# Substitutions in a minibinder against the UPF0358 protein LMOf2365_1087

The target was the UPF0358 protein LMOf2365_1087 from Listeria monocytogenes serotype 4b.

Target sequence: MANKKIDHREEAVELLKQDAKRILQLIKVQMDNLTLPQCPAYEEVLDTQMYGLSREINFATRLGLIEPEEGKKLMSTLEKELSTLHELSMSKK

Starting minibinder sequence: SKRKLRRLLRRAIRYARPLLDKLRPQIPPELVARIRRALGLDGDDDDDVDGLDVEDVEELIKELKENYNSKEAKQFIHNLEFIKFIMQQLQQQ

The predicted pose of the binder on its target:
């Protein structure tokens, strides 16, 4: 039982990190291209993905697959980068 | 949800059309045809995104980055990266 739960915990963390990495890559692509015209759907896609990840983290936390602090750290990393993107976008104008 | 992602993908592809028009004089006609096929722009039904293959888009991004450095190419590549991201999310669901 303990080994099975530990295996699922490690897998859950890895899957959440992969999802977070994809969102981070999307944020960084936008940060690298602030002067280029951007598809109007970009912000909606990003917001939808951030919300989806927060729901996955909430689910994993409720199952005991991750500690709340682990989930907060993943989200904090992305929220920090998104805040930076917003600041850069506003200063360009 | 898959329905929302398909809608957003169609918007991103529609946005790509004028960007491709700007790039077209700079690239071989065969590459234009490959791009149109990869984005489903070579038929009458622009709304059918289910048959599109993300690997085709990945190959186009690589080739464009390796061979073209113009403002128009960078703009188009940026949009392709966004399209690729949406396609990848559709495949995971």
């Amino acid at each position: 039982m303990a080994n099975k739960k530990i295996d699922h915990r490690e897998e859950a963390v890895e899957l959440l990190k992969q999802d977070a990495k994809r969102i981070l890559q999307l944020i960084k692509v936008q940060m690298d291209n602030l002067t280029l015209p951007q598809c109007p759907a970009y912000e909606e896609v990003l917001d939808t993905q951030m919300y989806g990840l927060s729901r996955e983290i909430n689910f994993a936390t409720r199952l005991g697959l991750i500690e709340p602090e682990e989930g907060k750290k993943l989200m904090s990393t992305l929220e920090k980068e998104l805040s930076t993107l917003h600041e850069l976008s506003m200063s360009k104008k | 949800s898959k329905r929302k992602l398909r809608r957003l993908l169609r918007r991103a592809i529609r946005y790509a059309r004028p960007l491709l028009d700007k790039l077209r004089p700079q690239i071989p006609p065969e590459l234009v045809a490959r791009i149109r096929r990869a984005l489903g722009l070579d038929g009458d039904d622009d709304d059918d995104v289910d048959g599109l293959d993300v690997e085709d888009v990945e190959e186009l991004i690589k080739e464009l980055k390796e061979n073209y450095n113009s403002k128009e190419a960078k703009q188009f590549i940026h949009n392709l990266e966004f399209i690729k991201f949406i396609m990848q999310q559709l495949q995971q669901q």

All complexes were modelled, and all binding outcomes are predictions rather than measurements.

## Trial 1. Leu8Tyr/Phe85Lys

The predicted verdict on Leu8Tyr/Phe85Lys was reduced binding. In the starting design, Leu8 on helix 1 lay against target Glu44 and Val45, while Phe85 on helix 4 sat among target Arg22, Leu26, Val45 and Gln49. The variant could not be placed reliably on the target. A lysine probably suited this partly nonpolar patch poorly, especially beside an arginine, although the bulkier Tyr8 may also have interfered. The starting design remained the running best.

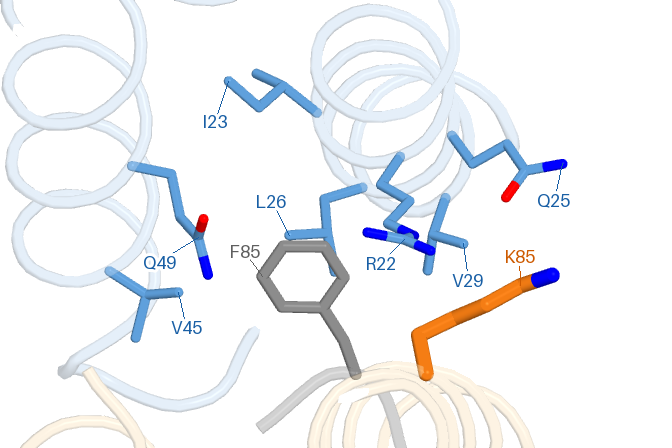
Phe85Lys near target Arg22, Leu26, Val45 and Gln49, with the old side chain in gray, the new one in orange and target residues in blue. Each close-up shows one of several predicted models, with close polar atoms joined by dashes; the text goes by what most predictions agree on, which may be fewer bonds.

## Trial 2. Lys4Asn/Arg11Asn

For Lys4Asn/Arg11Asn, the computed call was no appreciable difference. Both helix 1 residues had formed salt bridges with target Glu44; Lys4 also hydrogen-bonded to target Thr48, and Arg11 rested on target Ala41. The shorter, neutral asparagines only grazed the surface. New hydrogen bonds, from binder Gln75 to the target Pro37 backbone and from binder Gln92 to target Asp19, may have compensated, or the salt bridges may have contributed little. Neither substitution was kept.

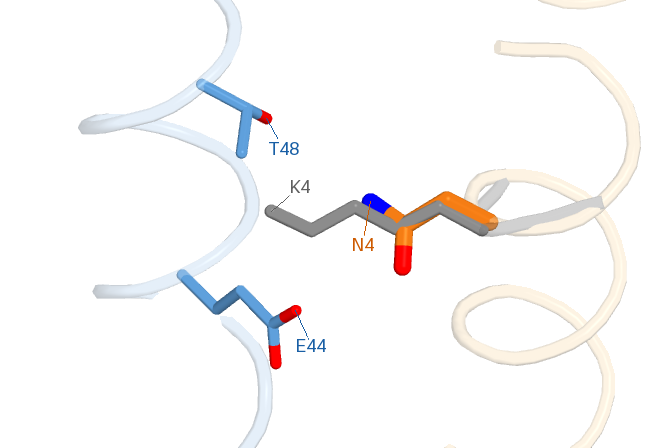
Lys4Asn beside target Glu44 and Thr48.

## Trial 3. Leu64Ile/Gln88Glu

The Leu64Ile/Gln88Glu variant, set against the running best, was predicted to be a roughly equivalent binder. Neither position 64 on helix 3 nor position 88 on helix 4 touched the target consistently before or after, which probably explained the tolerance. The pair was not retained.

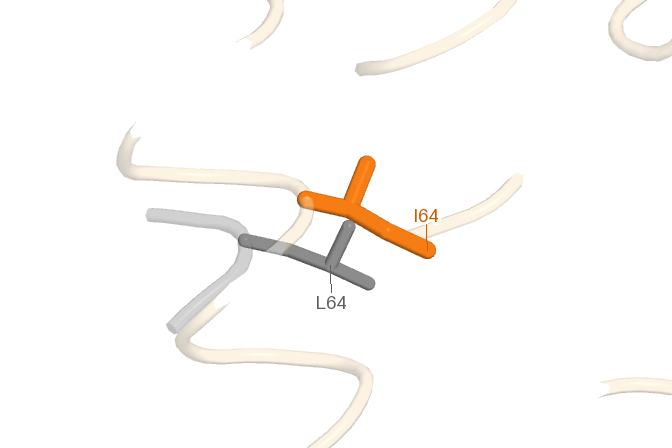
Leu64Ile, with no target residue near enough to be drawn.

## Trial 4. Tyr15Arg/Phe82Trp

The modelled change in binding for Tyr15Arg/Phe82Trp was a decrease. Tyr15 on helix 1 had covered target Gln38, Cys39 and Pro40 and hydrogen-bonded to the Gln38 backbone. Phe82 on helix 4 had nestled among target Cys39, Ala41, Tyr42 and Val45. No dependable binding arrangement emerged for the variant, and it was discarded. Tryptophan may have been too large for its site, but losing the Tyr15 ring was also a plausible cause.

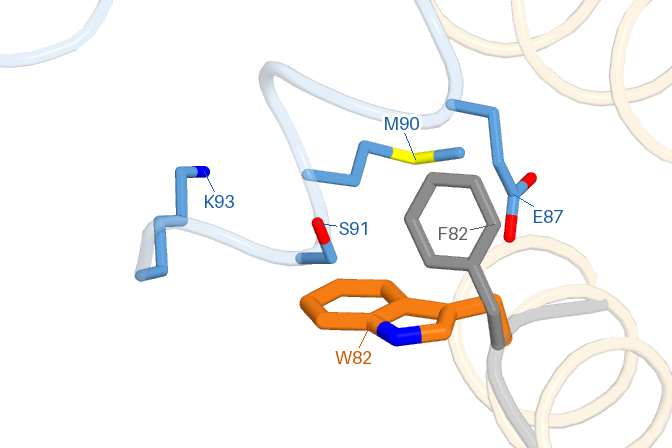
Phe82Trp, with the old binder superposed on the new pose and target Glu87, Met90, Ser91 and Lys93 drawn.

## Trial 5. Gln75Met/Phe85Val

Relative to the running best, Gln75Met/Phe85Val made the predicted interaction weaker. On helix 4, Gln75 had leaned on Pro37 in the target loop, while Phe85 had spanned the target helices bearing Leu26 and Val45. The variant's placement was uncertain. Valine, although hydrophobic, is short and less favorable in helices, so it may have failed to fill the ring's space; an effect of Met75 could not be excluded. Both substitutions were dropped.

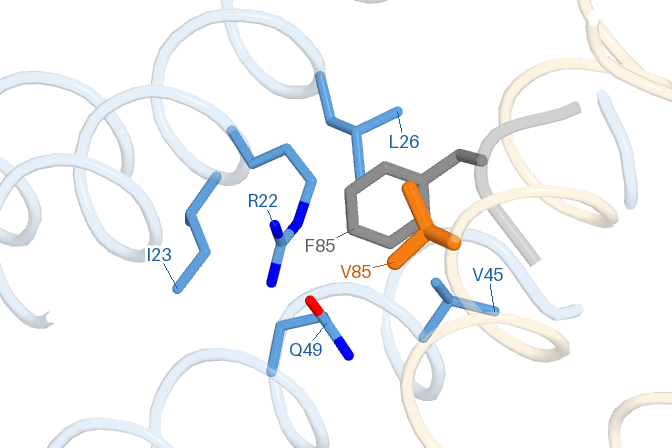
Phe85Val among target Arg22, Ile23, Leu26, Val45 and Gln49.

## Trial 6. Lys74Leu/His78Ser

Lys74Leu/His78Ser drew a verdict of essentially unchanged predicted binding. His78 on helix 4 had contacted target Gln30, Asn33 and Leu36, with a hydrogen bond to Gln30. Serine kept Asn33 and bonded to target Gln38 instead, while binder position 74 stayed peripheral. Binder Lys71 and Gln75 gained contacts with the target loop as binder Lys4 lost its hold on target Glu44 and Thr48. These shifts may have offset one another, and the running best stood.

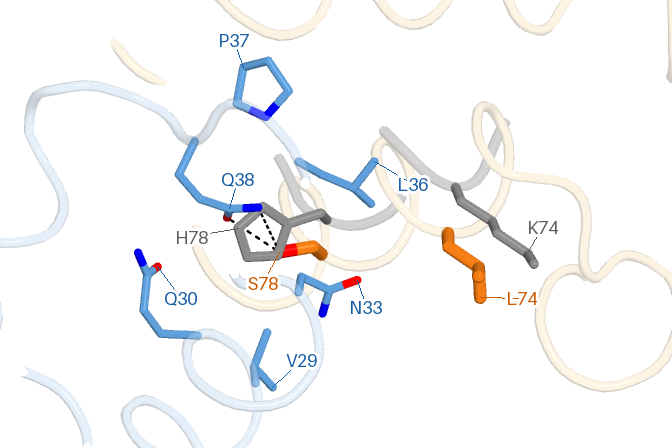
His78Ser and Lys74Leu near target Gln30, Asn33, Leu36 and Gln38.

## Trial 7. Arg11Leu/Gln92Glu

On Arg11Leu/Gln92Glu, the call was worse predicted binding. Arg11 had paired with target Glu44, and Gln92 on helix 4 had only brushed target Arg22. The variant gave no trustworthy complex, so contacts could not explain the result. Because trial 2 had tolerated losing the salt bridge, repulsion between binder Glu92 and target Asp19, or a poorly accommodated Leu11, seemed likelier causes. The variant was set aside.

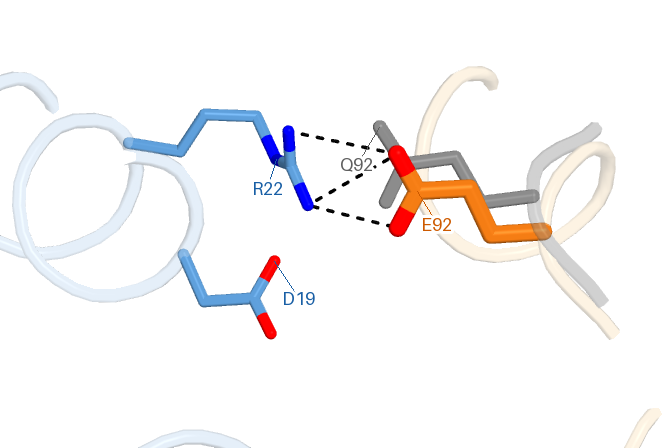
Gln92Glu beside target Asp19 and Arg22.

## Trial 8. Lys62Ala/His78Tyr

Set against the running best, Lys62Ala/His78Tyr was predicted to be a far stronger binder. Tyr78 gave up the hydrogen bond to target Gln30 but preserved histidine's packing, extended it to target Val29, Gln38 and Tyr42, and hydrogen-bonded to Gln38. Binder Gln92 also bonded to target Asp19. Since position 62 on helix 3 made no lasting target contact, the larger ring's wider coverage was the probable cause. This variant became the running best.

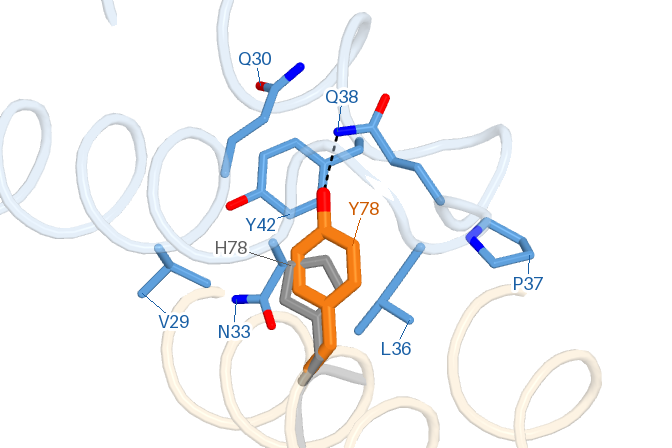
His78Tyr among target Val29, Gln30, Asn33, Leu36, Gln38 and Tyr42.

## Trial 9. Phe85Lys/Gln89Ala

For Phe85Lys/Gln89Ala, the computed change in binding was a large decrease. Phe85 and Gln89, a turn apart on helix 4, had both touched target Gln49, and without them the binder found no convincing position. As in trial 1, putting a charge where the ring had met target Leu26 and Val45 was the likely liability, although neither trial isolated it. The substitutions were rejected.

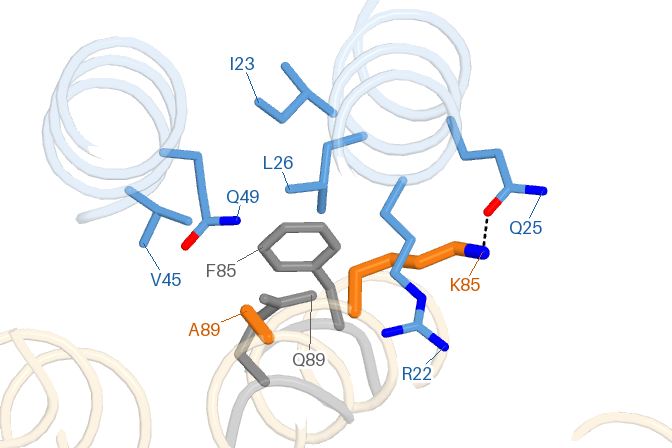
Phe85Lys and Gln89Ala near target Arg22, Leu26, Val45 and Gln49.

## Trial 10. Arg11Lys/Tyr78Leu

Compared with the running best, Arg11Lys/Tyr78Leu made the modelled interaction much weaker. Leu78 reached only target Asn33 and Leu36, and Lys11 lost the salt bridge to target Glu44. Fresh packing against target Arg22 and Ile23, farther along binder helix 4, apparently did not compensate. Given the earlier tolerance of Asn11, the missing ring was the more probable cause. Neither substitution was carried forward.

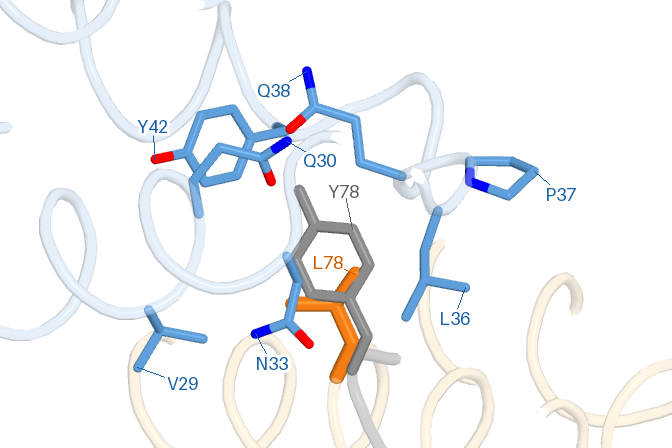
Tyr78Leu with target Val29, Gln30, Asn33, Leu36, Gln38 and Tyr42.

## Trial 11. Tyr78Phe/Gln91Ala

The verdict on Tyr78Phe/Gln91Ala was improved predicted binding. Phe78 held target Val29, Gln30, Asn33 and Leu36 but lost Gln38 and Tyr42, while binder Phe85 gained target Ile23. The tyrosine's hydrogen bond thus appeared dispensable, though the contacts did not clearly explain the gain. Phenylalanine may have been easier to bury, or Ala91, which made no persistent target contact, may have stabilized helix 4. Both entered the running best.

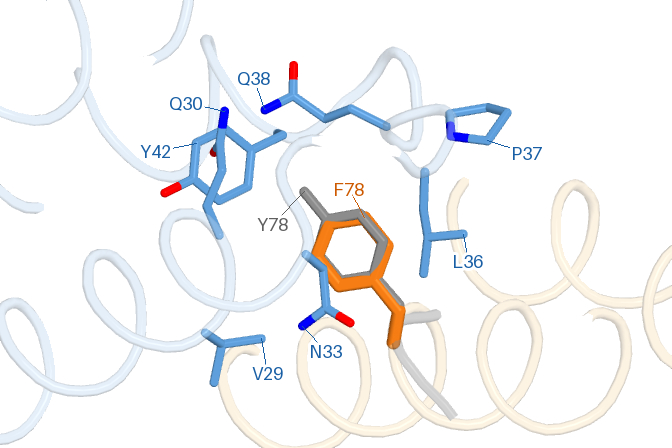
Tyr78Phe beside target Val29, Gln30, Asn33, Leu36, Gln38 and Tyr42.

## Trial 12. Glu58Ala/Phe82Leu

The computed call for Glu58Ala/Phe82Leu was better binding. Leu82 retained target Cys39, Ala41, Tyr42 and Val45, and position 58 on helix 3 stayed outside the interface. Binder Phe78 now reached target Gln38 and Tyr42, hydrogen-bonding to the latter through its own backbone, although binder Arg11 left target Ala41. The smaller leucine may have let the neighboring ring settle more closely. The variant became the running best.

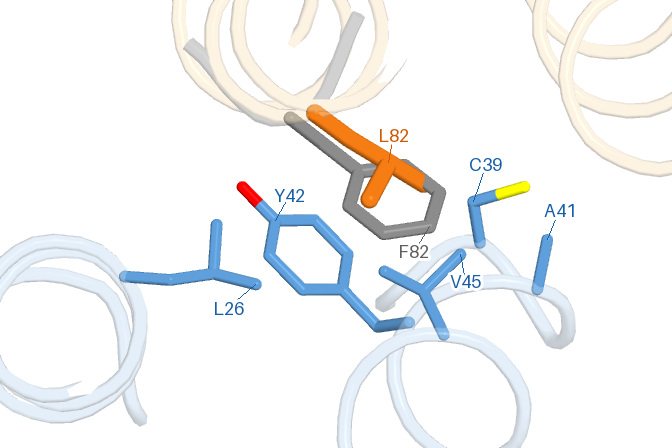
Phe82Leu among target Cys39, Ala41, Tyr42 and Val45.

## Trial 13. Phe78Leu/Leu82Val

The Phe78Leu/Leu82Val variant was predicted to be a far weaker binder than the running best. Leu78 kept only target Val29 and Gln30, and Val82 only target Cys39. Binder Gln75 parted from target Pro37, and binder Gln89 lost its hydrogen bond to target Gln49. Shrinking both side chains probably left the interface underfilled, though their effects could not be separated. The pair was discarded.

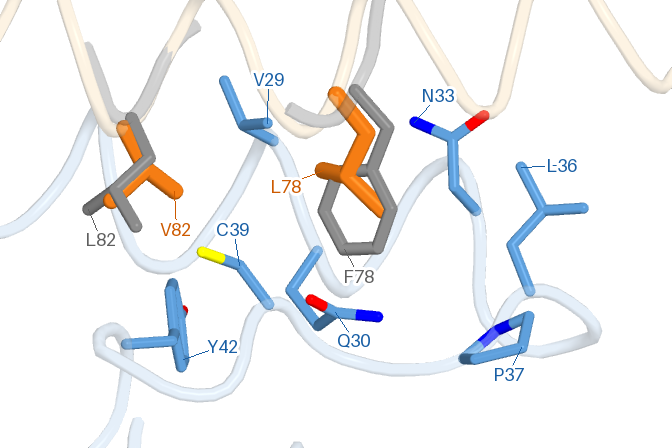
Phe78Leu and Leu82Val near target Val29, Gln30, Leu36, Cys39 and Tyr42.

## Trial 14. Arg11Lys/Asp44Glu

The predicted change in binding for Arg11Lys/Asp44Glu was negligible. Binder position 11 shifted from target Pro40 to Ala41, and binder Lys4 lost its salt bridge with target Glu44. The binder's own residue 44, in a loop, had no stable target contact in either form. The tolerance of Lys11 here further implicated Leu78 in trial 10. Neither substitution was adopted.

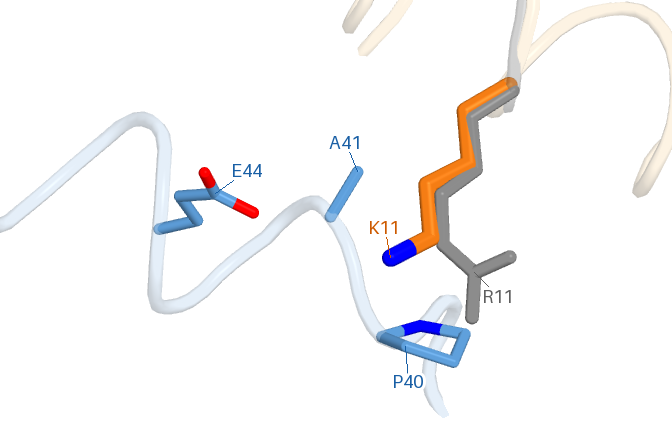
Arg11Lys beside target Pro40, Ala41 and Glu44.

## The final design and what the target favors

The best design came from trial 12. It carried Glu58Ala/Lys62Ala/His78Phe/Phe82Leu/Gln91Ala and was predicted to bind far better than the starting design, through a confidently modelled interface.

Final sequence: SKRKLRRLLRRAIRYARPLLDKLRPQIPPELVARIRRALGLDGDDDDDVDGLDVEDVAELIAELKENYNSKEAKQFIFNLELIKFIMQQLAQQ

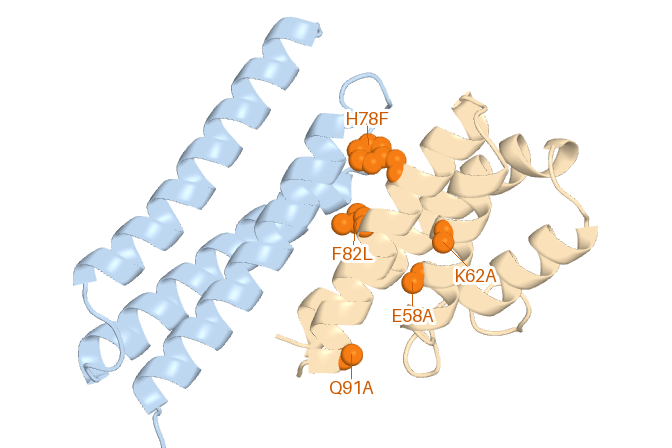
The final complex, with the target in pale blue, the binder in pale orange and side chains that differ from the start as orange spheres.

The predictions favored a hydrophobic face on binder helix 4, built on positions 78, 82 and 85, although the paired substitutions left each individual preference an inference. Position 78 did best with phenylalanine or tyrosine, whose rings stretched from target Val29 and Gln30 to the loop at Asn33 and Leu36. Position 82 did best with a medium-sized leucine against target Cys39, Ala41, Tyr42 and Val45. Position 85 favored phenylalanine, covering target Arg22, Ile23, Leu26, Val45 and Gln49.

Binder Leu8, Tyr15, Gln75, Ile86 and Gln89 supplied surrounding contacts, whereas the salt bridges from binder positions 4 and 11 to target Glu44 appeared replaceable. The predictions argued against leucine at binder position 78, tryptophan or valine at 82, lysine or valine at 85, and the Arg11Leu/Gln92Glu pair.